Designing a minibinder against a bacterial M17 leucyl aminopeptidase N-terminal domain protein

The target is a bacterial protein containing a peptidase M17 leucyl aminopeptidase N-terminal domain, and the sequence used here may represent just one domain of it.

Target sequence: MHHLVFSSKAFDKIPVDCAVVTAFSNHIPLTGNAALLDWRLNGRISRLIMDGRFKGGFQEAMLLPSEGRVKPPLIMVFGLGSSGQFNESLIGTFSSILLEKLANQKAKSFLISFTDIFEDRFEWRNAVRLLVSKLHDFPIIEDVHFCETTECIYDVKKRHMDFGMTMDVTFEL

The binder is a helical minibinder of 64 residues.

Starting sequence: GEKFELDPKDFPSLEIANYAKLILPFMVMVFGAATIREFIEVMKRGDVDEYLRFLARPRREKDQ

A model of the two together, with the target as the first chain:
């Protein structure tokens, strides 16, 4: 059974097994939560990019220990490719591959922010629905945290999103 | 190329000073040299929220 948490708490302080951030291959310096975690890690993500160890190609992922610098013990940086080539049709593929990589790492819980990824590009609630629809294929993943603004969380609450299955949903404001 | 000289004593910690040195060339490349002084002052204050807001500014498009 899967538990969904919609939270407006600080991204770097949410207690999950793995924090997921994304990077477009053409966006340096990093922004959003990737930049937040980079700051907490003393530039480790940026250093790896500069060294060519991570290019941000679509589906490219790297896993980093946080070493106690943030609450999640593991950080996954997931490449989205070029921002000009990333579109709504890739959200399903992104979600499937992300969940597979997290399950392979035996993460029982993870954290992501879709509004951080999409901004004004796509409807983030549809991306949430699509990712959640795939969770039944990954039973090891028990808890998913969506870290979003208070306003975005109220939208989920008021709209009563249909996930096509029974879900345990918590709102942390 | 010339390195940007950052005195670590001006920053809240050596870690922040080193991070500023790491990021500065990318700031110049993406946002332009006119942003250097503002970026340095943001990093001297050591407030990650200010830094994240600074990063949200429009990027230079002709270099894409």
């Amino acid at each position: 059974m899967h538990h969904l948490v919609f939270s407006s708490k600080a991204f770097d302080k949410i207690p999950v097994d793995c924090a997921v951030v994304t990077a477009f291959s053409n966006h340096i310096p990093l922004t959003g939560n990737a930049a937040l975690l980079d700051w907490r890690l003393n530039g480790r993500i940026s250093r790896l990019i500069m060294d060519g160890r991570f290019k941000g190609g679509f589906q490219e992922a790297m896993l980093l220990p946080s070493e106690g610098r943030v609450k999640p013990p593991l950080i996954m940086v997931f490449g989205l490719g070029s921002s000009g080539q990333f579109n709504e049709s890739l959200i399903g593929t992104f979600s499937s591959i992300l969940l597979e990589k997290l399950a392979n790492q035996k993460a029982k819980s993870f954290l992501i922010s879709f509004t951080d990824i999409f901004e004004d590009r796509f409807e983030w609630r549809n991306a949430v629905r699509l990712l959640v629809s795939k969770l039944h294929d990954f039973p090891i993943i028990e808890d998913v945290h969506f870290c979003e603004t208070t306003e975005c969380i109220y939208d989920v609450k008021k709209r009563h999103m249909d996930f096509g299955m029974t879900m345990d949903v918590t709102f942390e404001l | 190329g010339e390195k940007f000289e950052l005195d670590p004593k001006d920053f809240p910690s050596l870690e922040i000073a080193n991070y500023a040195k790491l990021i500065l060339p990318f700031m110049v490349m993406v946002f332009g040299a006119a942003t250097i002084r503002e970026f340095i002052e943001v990093m001297k204050r050591g407030d990650v929220d200010e830094y994240l807001r600074f990063l949200a500014r429009p990027r230079r498009e002709k270099d894409q």

The site on the target runs from a loop (His27 to Gly32), through a helix carrying Ala35, Leu36, Asp38 and Trp39, past Asn42 and Gly43, and into a helix carrying Ser46, Arg47 and Met50. Arg69 joins it from another loop. The binder meets this surface mainly with its first and third helices. All structures and effects on binding described here are computed, not measured.

Each mutant is made from the running best and compared with it, beginning with the starting design. Substitutions always refer to the binder.

1. L22A/L55A is predicted to diminish binding sharply. Leu22, in the binder's first helix, rests against the target's Gly43, Arg47 and Met50, while Leu55, in the third helix, covers the target's Pro29 and Thr31. The alanines only graze the surface. Shortening both leucines probably leaves gaps in two separate parts of the interface, though the cost cannot be divided between them. The starting design remains the running best.

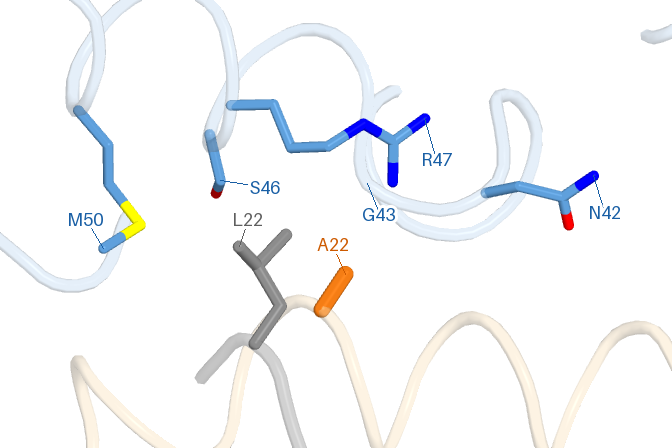
L22A near the target's Gly43, Arg47 and Met50, with the old side chain in gray, the new one in orange and target residues in blue. The close-ups each come from a single predicted structure, whose polar contacts are dashed; the text follows the consensus of the predictions, so the two can differ.

2. For V48A, the predicted effect is negative. Val48, in the binder's third helix, touches both Leu36 and Trp39 of the target, whereas alanine reaches only Trp39. The binder's Tyr19 also loses touch with the target's Asn42. The branched valine appears to fill a hydrophobic space that a lone methyl group cannot span. Valine stays.

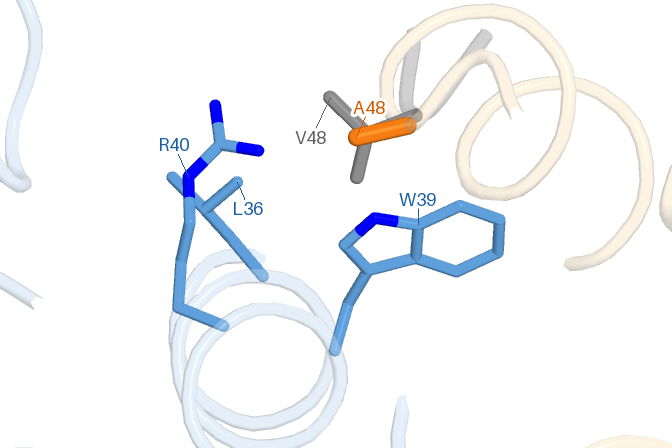
V48A beside the target's Leu36, Trp39 and Arg40.

3. F26M/V48A is expected to reduce affinity greatly. Ala48 again gives up the target's Leu36. In the first helix, Phe26 lies against the target's Ile28 and Met50, and methionine keeps those partners while adding Pro29. The binder's Leu22 also gains the target's Ser46, and Tyr19 again leaves Asn42. Since this mutant fares worse than V48A alone, F26M seems to add a cost that its contacts do not explain. Neither substitution is kept.

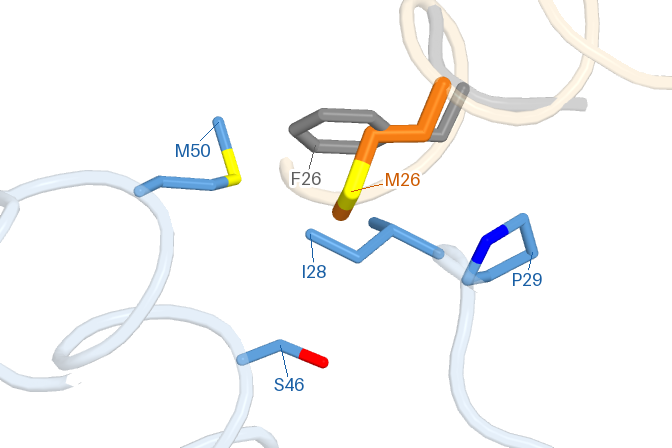
F26M among the target's Ile28, Pro29, Ser46 and Met50.

4. With E15L/L55Q, the predicted effect is strongly negative. In the running best, the binder's Glu15 sits against the target's Asn42 and forms a salt bridge with Arg69, and Leu55 covers Pro29 and Thr31. The mutant cannot be placed on the target with confidence, so its contacts are unknown. Leucine cannot form the salt bridge, and glutamine brings a polar amide to a spot held by a nonpolar side chain. Either could matter, and the pair is dropped.

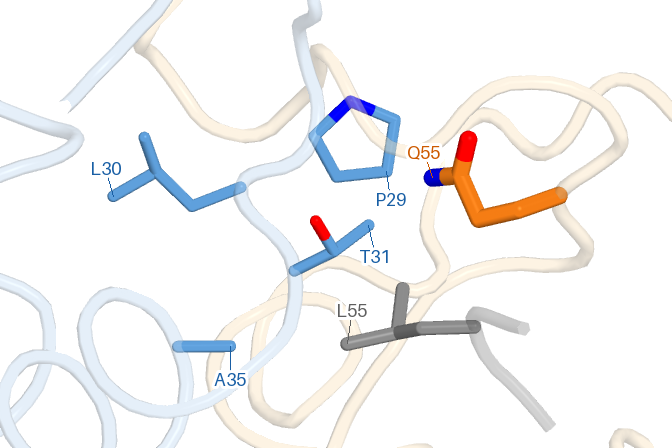
L55Q, with the mutant laid onto the earlier design's pose, near the target's Pro29, Leu30, Thr31 and Ala35.

5. F31Y/L55V leaves predicted binding about the same. Phe31, in a binder loop, only brushes the target's Pro29, and tyrosine makes no lasting contact. Val55 retains the leucine's partners, Pro29 and Thr31, so a smaller branched side chain seems adequate there. The contact between the binder's Tyr19 and the target's Asn42 disappears here too, which suggests that it is dispensable. The running best is unchanged.

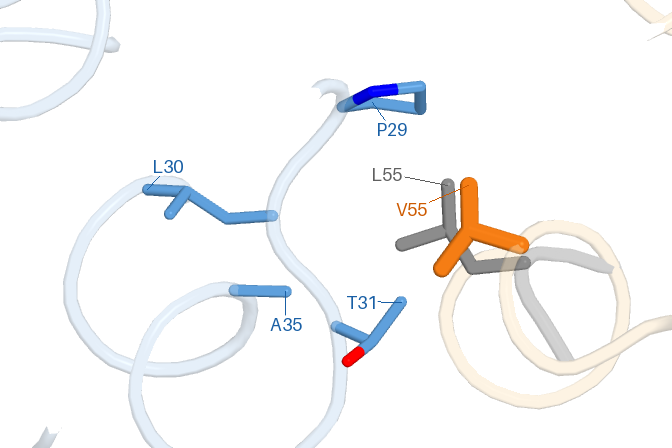
L55V next to the target's Pro29, Leu30, Thr31 and Ala35.

6. A large drop in affinity is expected for M43R. Met43, in the binder's second helix, leans on the target's Trp39, as do the binder's Ile16, Tyr19, Val48 and Tyr51. With arginine, no reliable binding arrangement emerges. Arginine can stack on tryptophan at an exposed surface, but in this largely nonpolar cluster its charge is probably costly to bury, and it may disturb the binder's own packing. Methionine is retained.

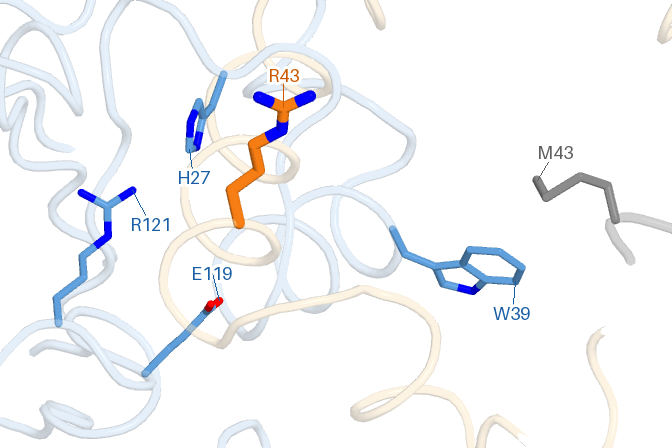
M43R, with the mutant superimposed on the earlier design's pose, shown with the target's His27, Trp39, Glu119 and Arg121.

7. Y51F/R59W is predicted to diminish binding substantially. Both positions lie in the third helix. Phe51 still meets the target's Trp39, as the tyrosine does. Arg59 hydrogen-bonds to the backbone of the target's Ile28 and Pro29, whereas tryptophan simply rests on Pro29. Farther away, the binder's Glu15 loses its salt bridge to Arg69, and Tyr19 loses Asn42. The bulky indole or the missing hydroxyl may shift the binder, but the two cannot be separated. Both are discarded.

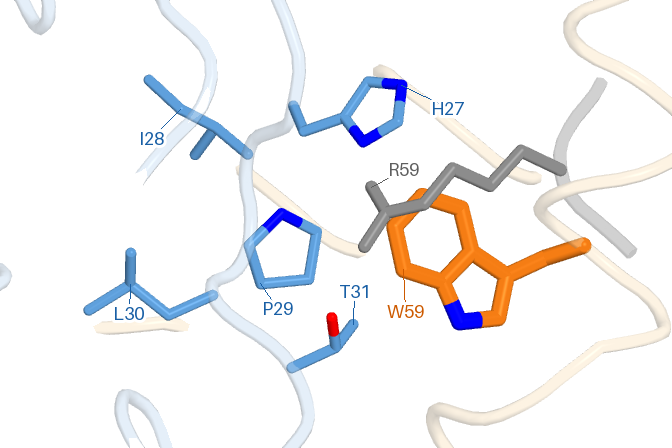
R59W beside the target's loop from His27 to Thr31.

8. The predicted effect of I16P/L52A is strongly negative. The binder's Ile16 touches the target's Trp39, and Leu52 lies on Ala35 and Leu36. The mutant has no dependable placement on the target. Proline lacks the backbone NH used in helical hydrogen bonding and could distort the first helix, while alanine removes much of the third helix's hydrophobic surface at this point. Either would plausibly do harm, and neither goes forward.

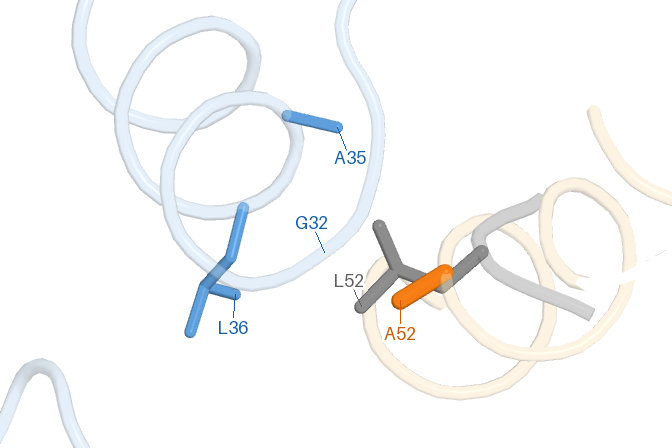
L52A opposite the target's Gly32, Ala35 and Leu36.

9. V30Q is expected to have little effect on affinity. Val30, near the end of the binder's first helix, touches the target's Pro29, and the longer glutamine reaches Ile28 as well. The binder's Arg59 picks up the target's His27, while Tyr19 lets go of Asn42. Tolerance of an amide suggests that position 30 lies at the rim, where a polar tip can stay in water. The starting design is still the running best.

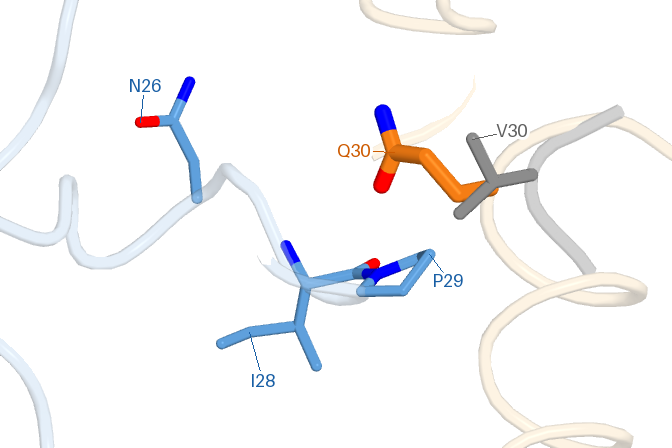
V30Q near the target's Asn26, Ile28 and Pro29.

10. Y19H is predicted to diminish binding severely. The binder's Tyr19 hydrogen-bonds to the target's Asp38 and lies against Asp38, Trp39, Asn42 and Gly43. Histidine loses the hydrogen bond and Trp39, and scarcely reaches the others. The binder's Glu15 also parts from Arg69, and Leu22 from Gly43. The shorter, more polar ring apparently cannot match tyrosine's combination of reach and packing surface, and the neighboring contacts loosen with it. Tyrosine stays.

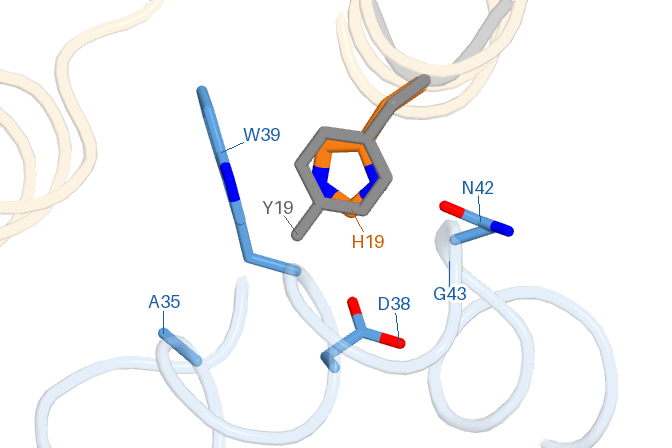
Y19H facing the target's Asp38, Trp39, Asn42 and Gly43.

11. For I16A/V30K, the predicted effect is roughly neutral. Ala16 gives up the isoleucine's contact with the target's Trp39, and Lys30 touches Pro29 as valine does. The binder's Arg59 loses its hydrogen bonds to the backbone of the target's Ile28 and Pro29. Unless lysine compensates, neither these bonds nor the Ile16 side chain is essential. The setback in mutant 8 therefore more likely reflects the proline or the loss of Leu52 than the missing isoleucine contact. The pair is not adopted.

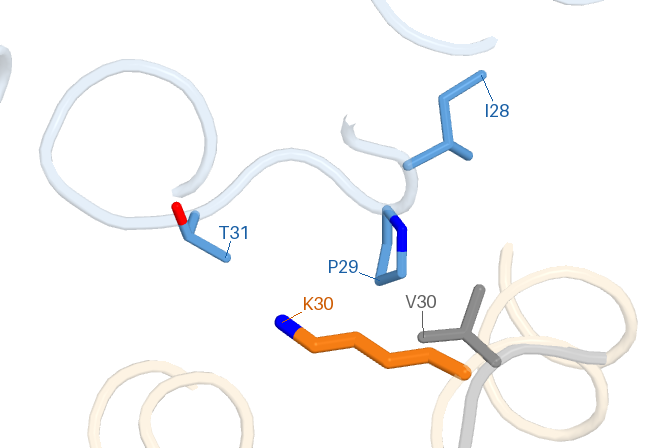
V30K alongside the target's Ile28, Pro29 and Thr31.

12. V30L is expected to reduce affinity. Leucine keeps the valine's contact with the target's Pro29, and the binder's Arg59 loses its hydrogen bond to the Ile28 backbone. That bond also vanishes in mutant 11 without a net penalty, so the contacts do not account for the result. With glutamine and lysine both tolerated, the predictions show no reward for extra hydrophobic bulk here. Valine is retained.

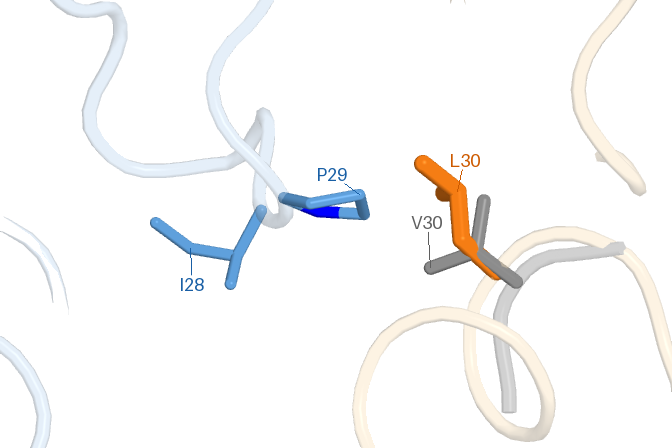
V30L next to the target's Ile28 and Pro29.

13. F26R/L55F has a strongly negative predicted effect. Arg26 still reaches the target's Ile28 and Met50, and Phe55 still covers Pro29 and Thr31. The only contact lost is that of the binder's Tyr19 with Asn42. With the partners so little changed, chemistry or fit is the likelier cause: arginine brings a charge to a hydrophobic patch, and phenylalanine is larger and stiffer than leucine. Both are set aside.

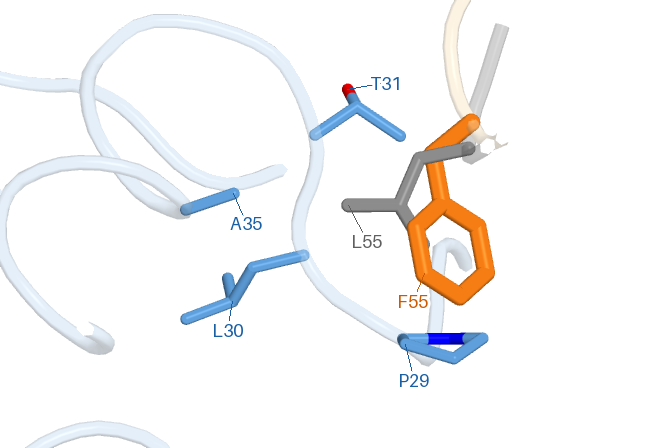
L55F by the target's Pro29, Leu30, Thr31 and Ala35.

14. P25E is predicted to boost binding. Pro25, within the binder's first helix, makes no consistent contact, whereas glutamate lies against the target's Met50. The surrounding contacts rearrange: the binder's Leu22 and Phe26 gain Ser46, and Ile23 gains Pro29, while Leu22 leaves Met50, Val30 leaves Pro29 and Tyr19 leaves Asn42. No new salt bridge appears. Replacing proline restores a backbone NH, which may let the helix become more regular and settle better onto the site. This mutant becomes the running best.

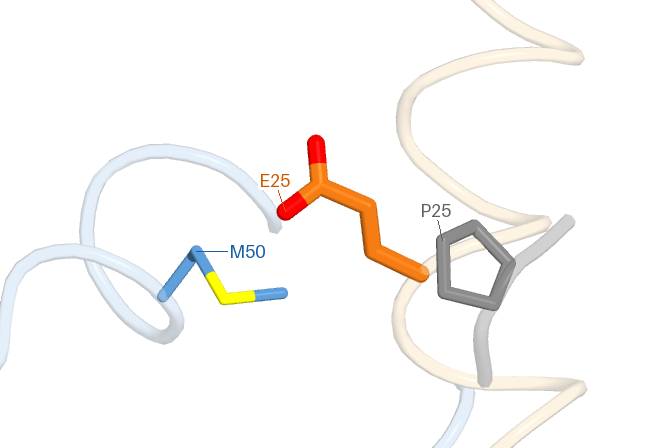
P25E beside the target's Met50.

15. L55V, now on the Glu25 background, produces no appreciable change in predicted binding. Here the binder's Leu55 touches only the target's Thr31, and valine does the same. This agrees with mutant 5 and suggests that a medium-sized nonpolar side chain suffices. The running best keeps Leu55.

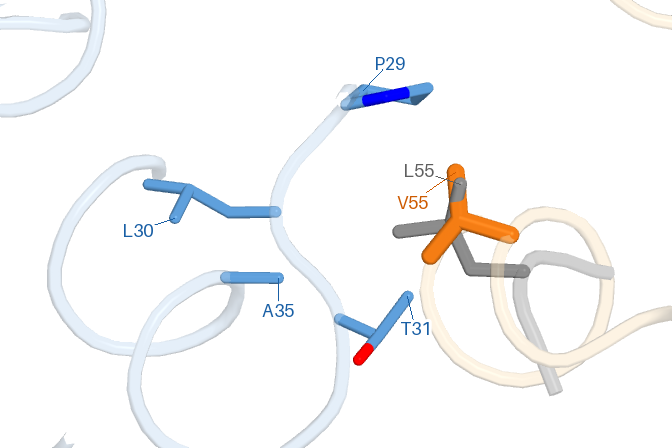
L55V with the target's Pro29, Leu30, Thr31 and Ala35.

16. V28E/P58V is expected to enhance affinity. Position 28 is in the binder's first helix and position 58 in its third, and neither holds a steady contact with the target before or after substitution, so direct contacts offer no explanation. Glutamate favors a helix more than valine does, and removing Pro58 may steady the backbone next to Arg59. Any benefit of this kind would be indirect and cannot be assigned to one substitution. Both join P25E in the new running best.

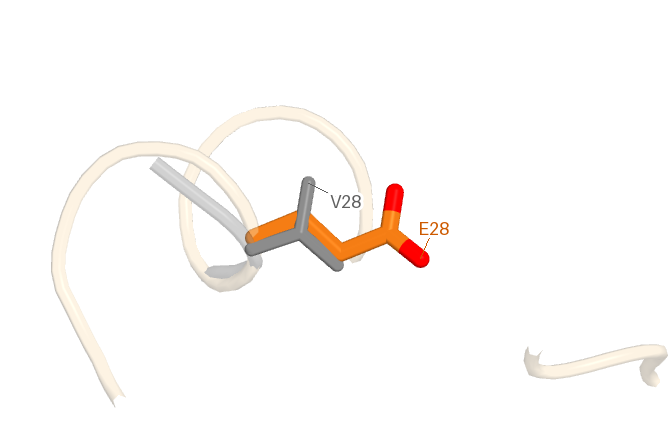
V28E, with no target residue close enough to be drawn.

17. With F26L/L55F, expected affinity is essentially unchanged. In the running best, the binder's Phe26 spans the target's Ile28, Pro29, Ser46, Ile49 and Met50, while leucine keeps only Ile28 and Met50. Phe55 trades the leucine's Thr31 contact for Pro29. The binder's Phe31 also gains Pro29, and Met29 loses Ile28, so gains and losses may offset each other. Tolerance of Phe55 here points toward Arg26 as the problem in mutant 13, although the backgrounds differ. Neither substitution is carried forward.

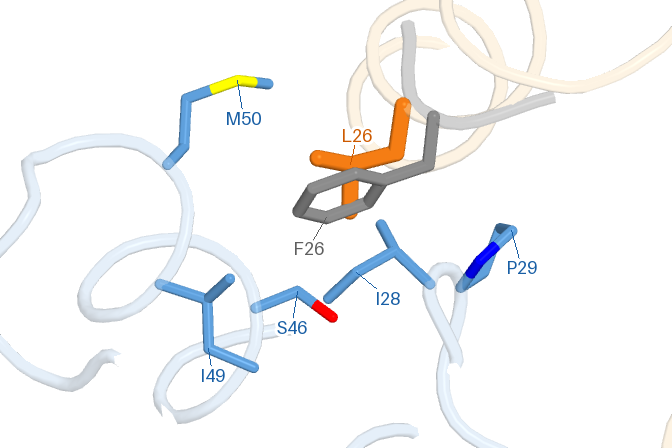
F26L among the target's Ile28, Pro29, Ser46, Ile49 and Met50.

The best design overall is mutant 16, which carries P25E/V28E/P58V. It is predicted to bind much better than the starting design, and its interface is modelled with confidence.

Final sequence: GEKFELDPKDFPSLEIANYAKLILEFMEMVFGAATIREFIEVMKRGDVDEYLRFLARVRREKDQ

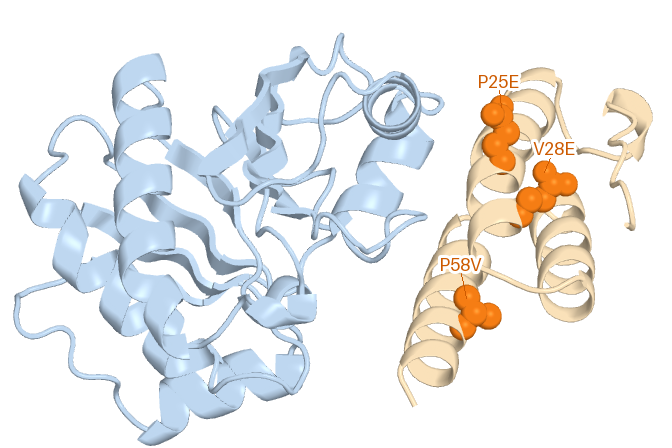
The final complex, with the target in pale blue, the binder in pale orange and the side chains that differ from the start as orange spheres.

For this target, the predictions favor a close, largely hydrophobic fit around its Trp39. The clearest preferences, each tested alone, are for the binder's Tyr19, which also hydrogen-bonds to the target's Asp38, for Met43 against Trp39, and for Val48 bridging Leu36 and Trp39. Shortening the side chain at 19 or 48, or putting arginine at 43, lowers predicted affinity.

Evidence from combined substitutions is less direct. It supports keeping leucines at binder positions 22 and 52, facing the target's Gly43 and Ala35 respectively, and keeping Glu15 paired with the target's Arg69. Tyr51 and Arg59 are also safer left alone. The patch formed by the target's Ile28 and Met50 suits phenylalanine at binder position 26, or possibly leucine, while mutants with methionine or arginine there fare poorly. Position 55 accepts leucine or valine, and in one context phenylalanine, but alanine and glutamine appear only in mutants with much weaker predicted binding. Position 30 tolerates polar side chains, yet disfavors leucine.

Finally, the predictions favor helices free of proline near the interface. Both gains come from mutants that remove one and introduce a glutamate in the first helix, while leaving the side chains that carry the interface in place.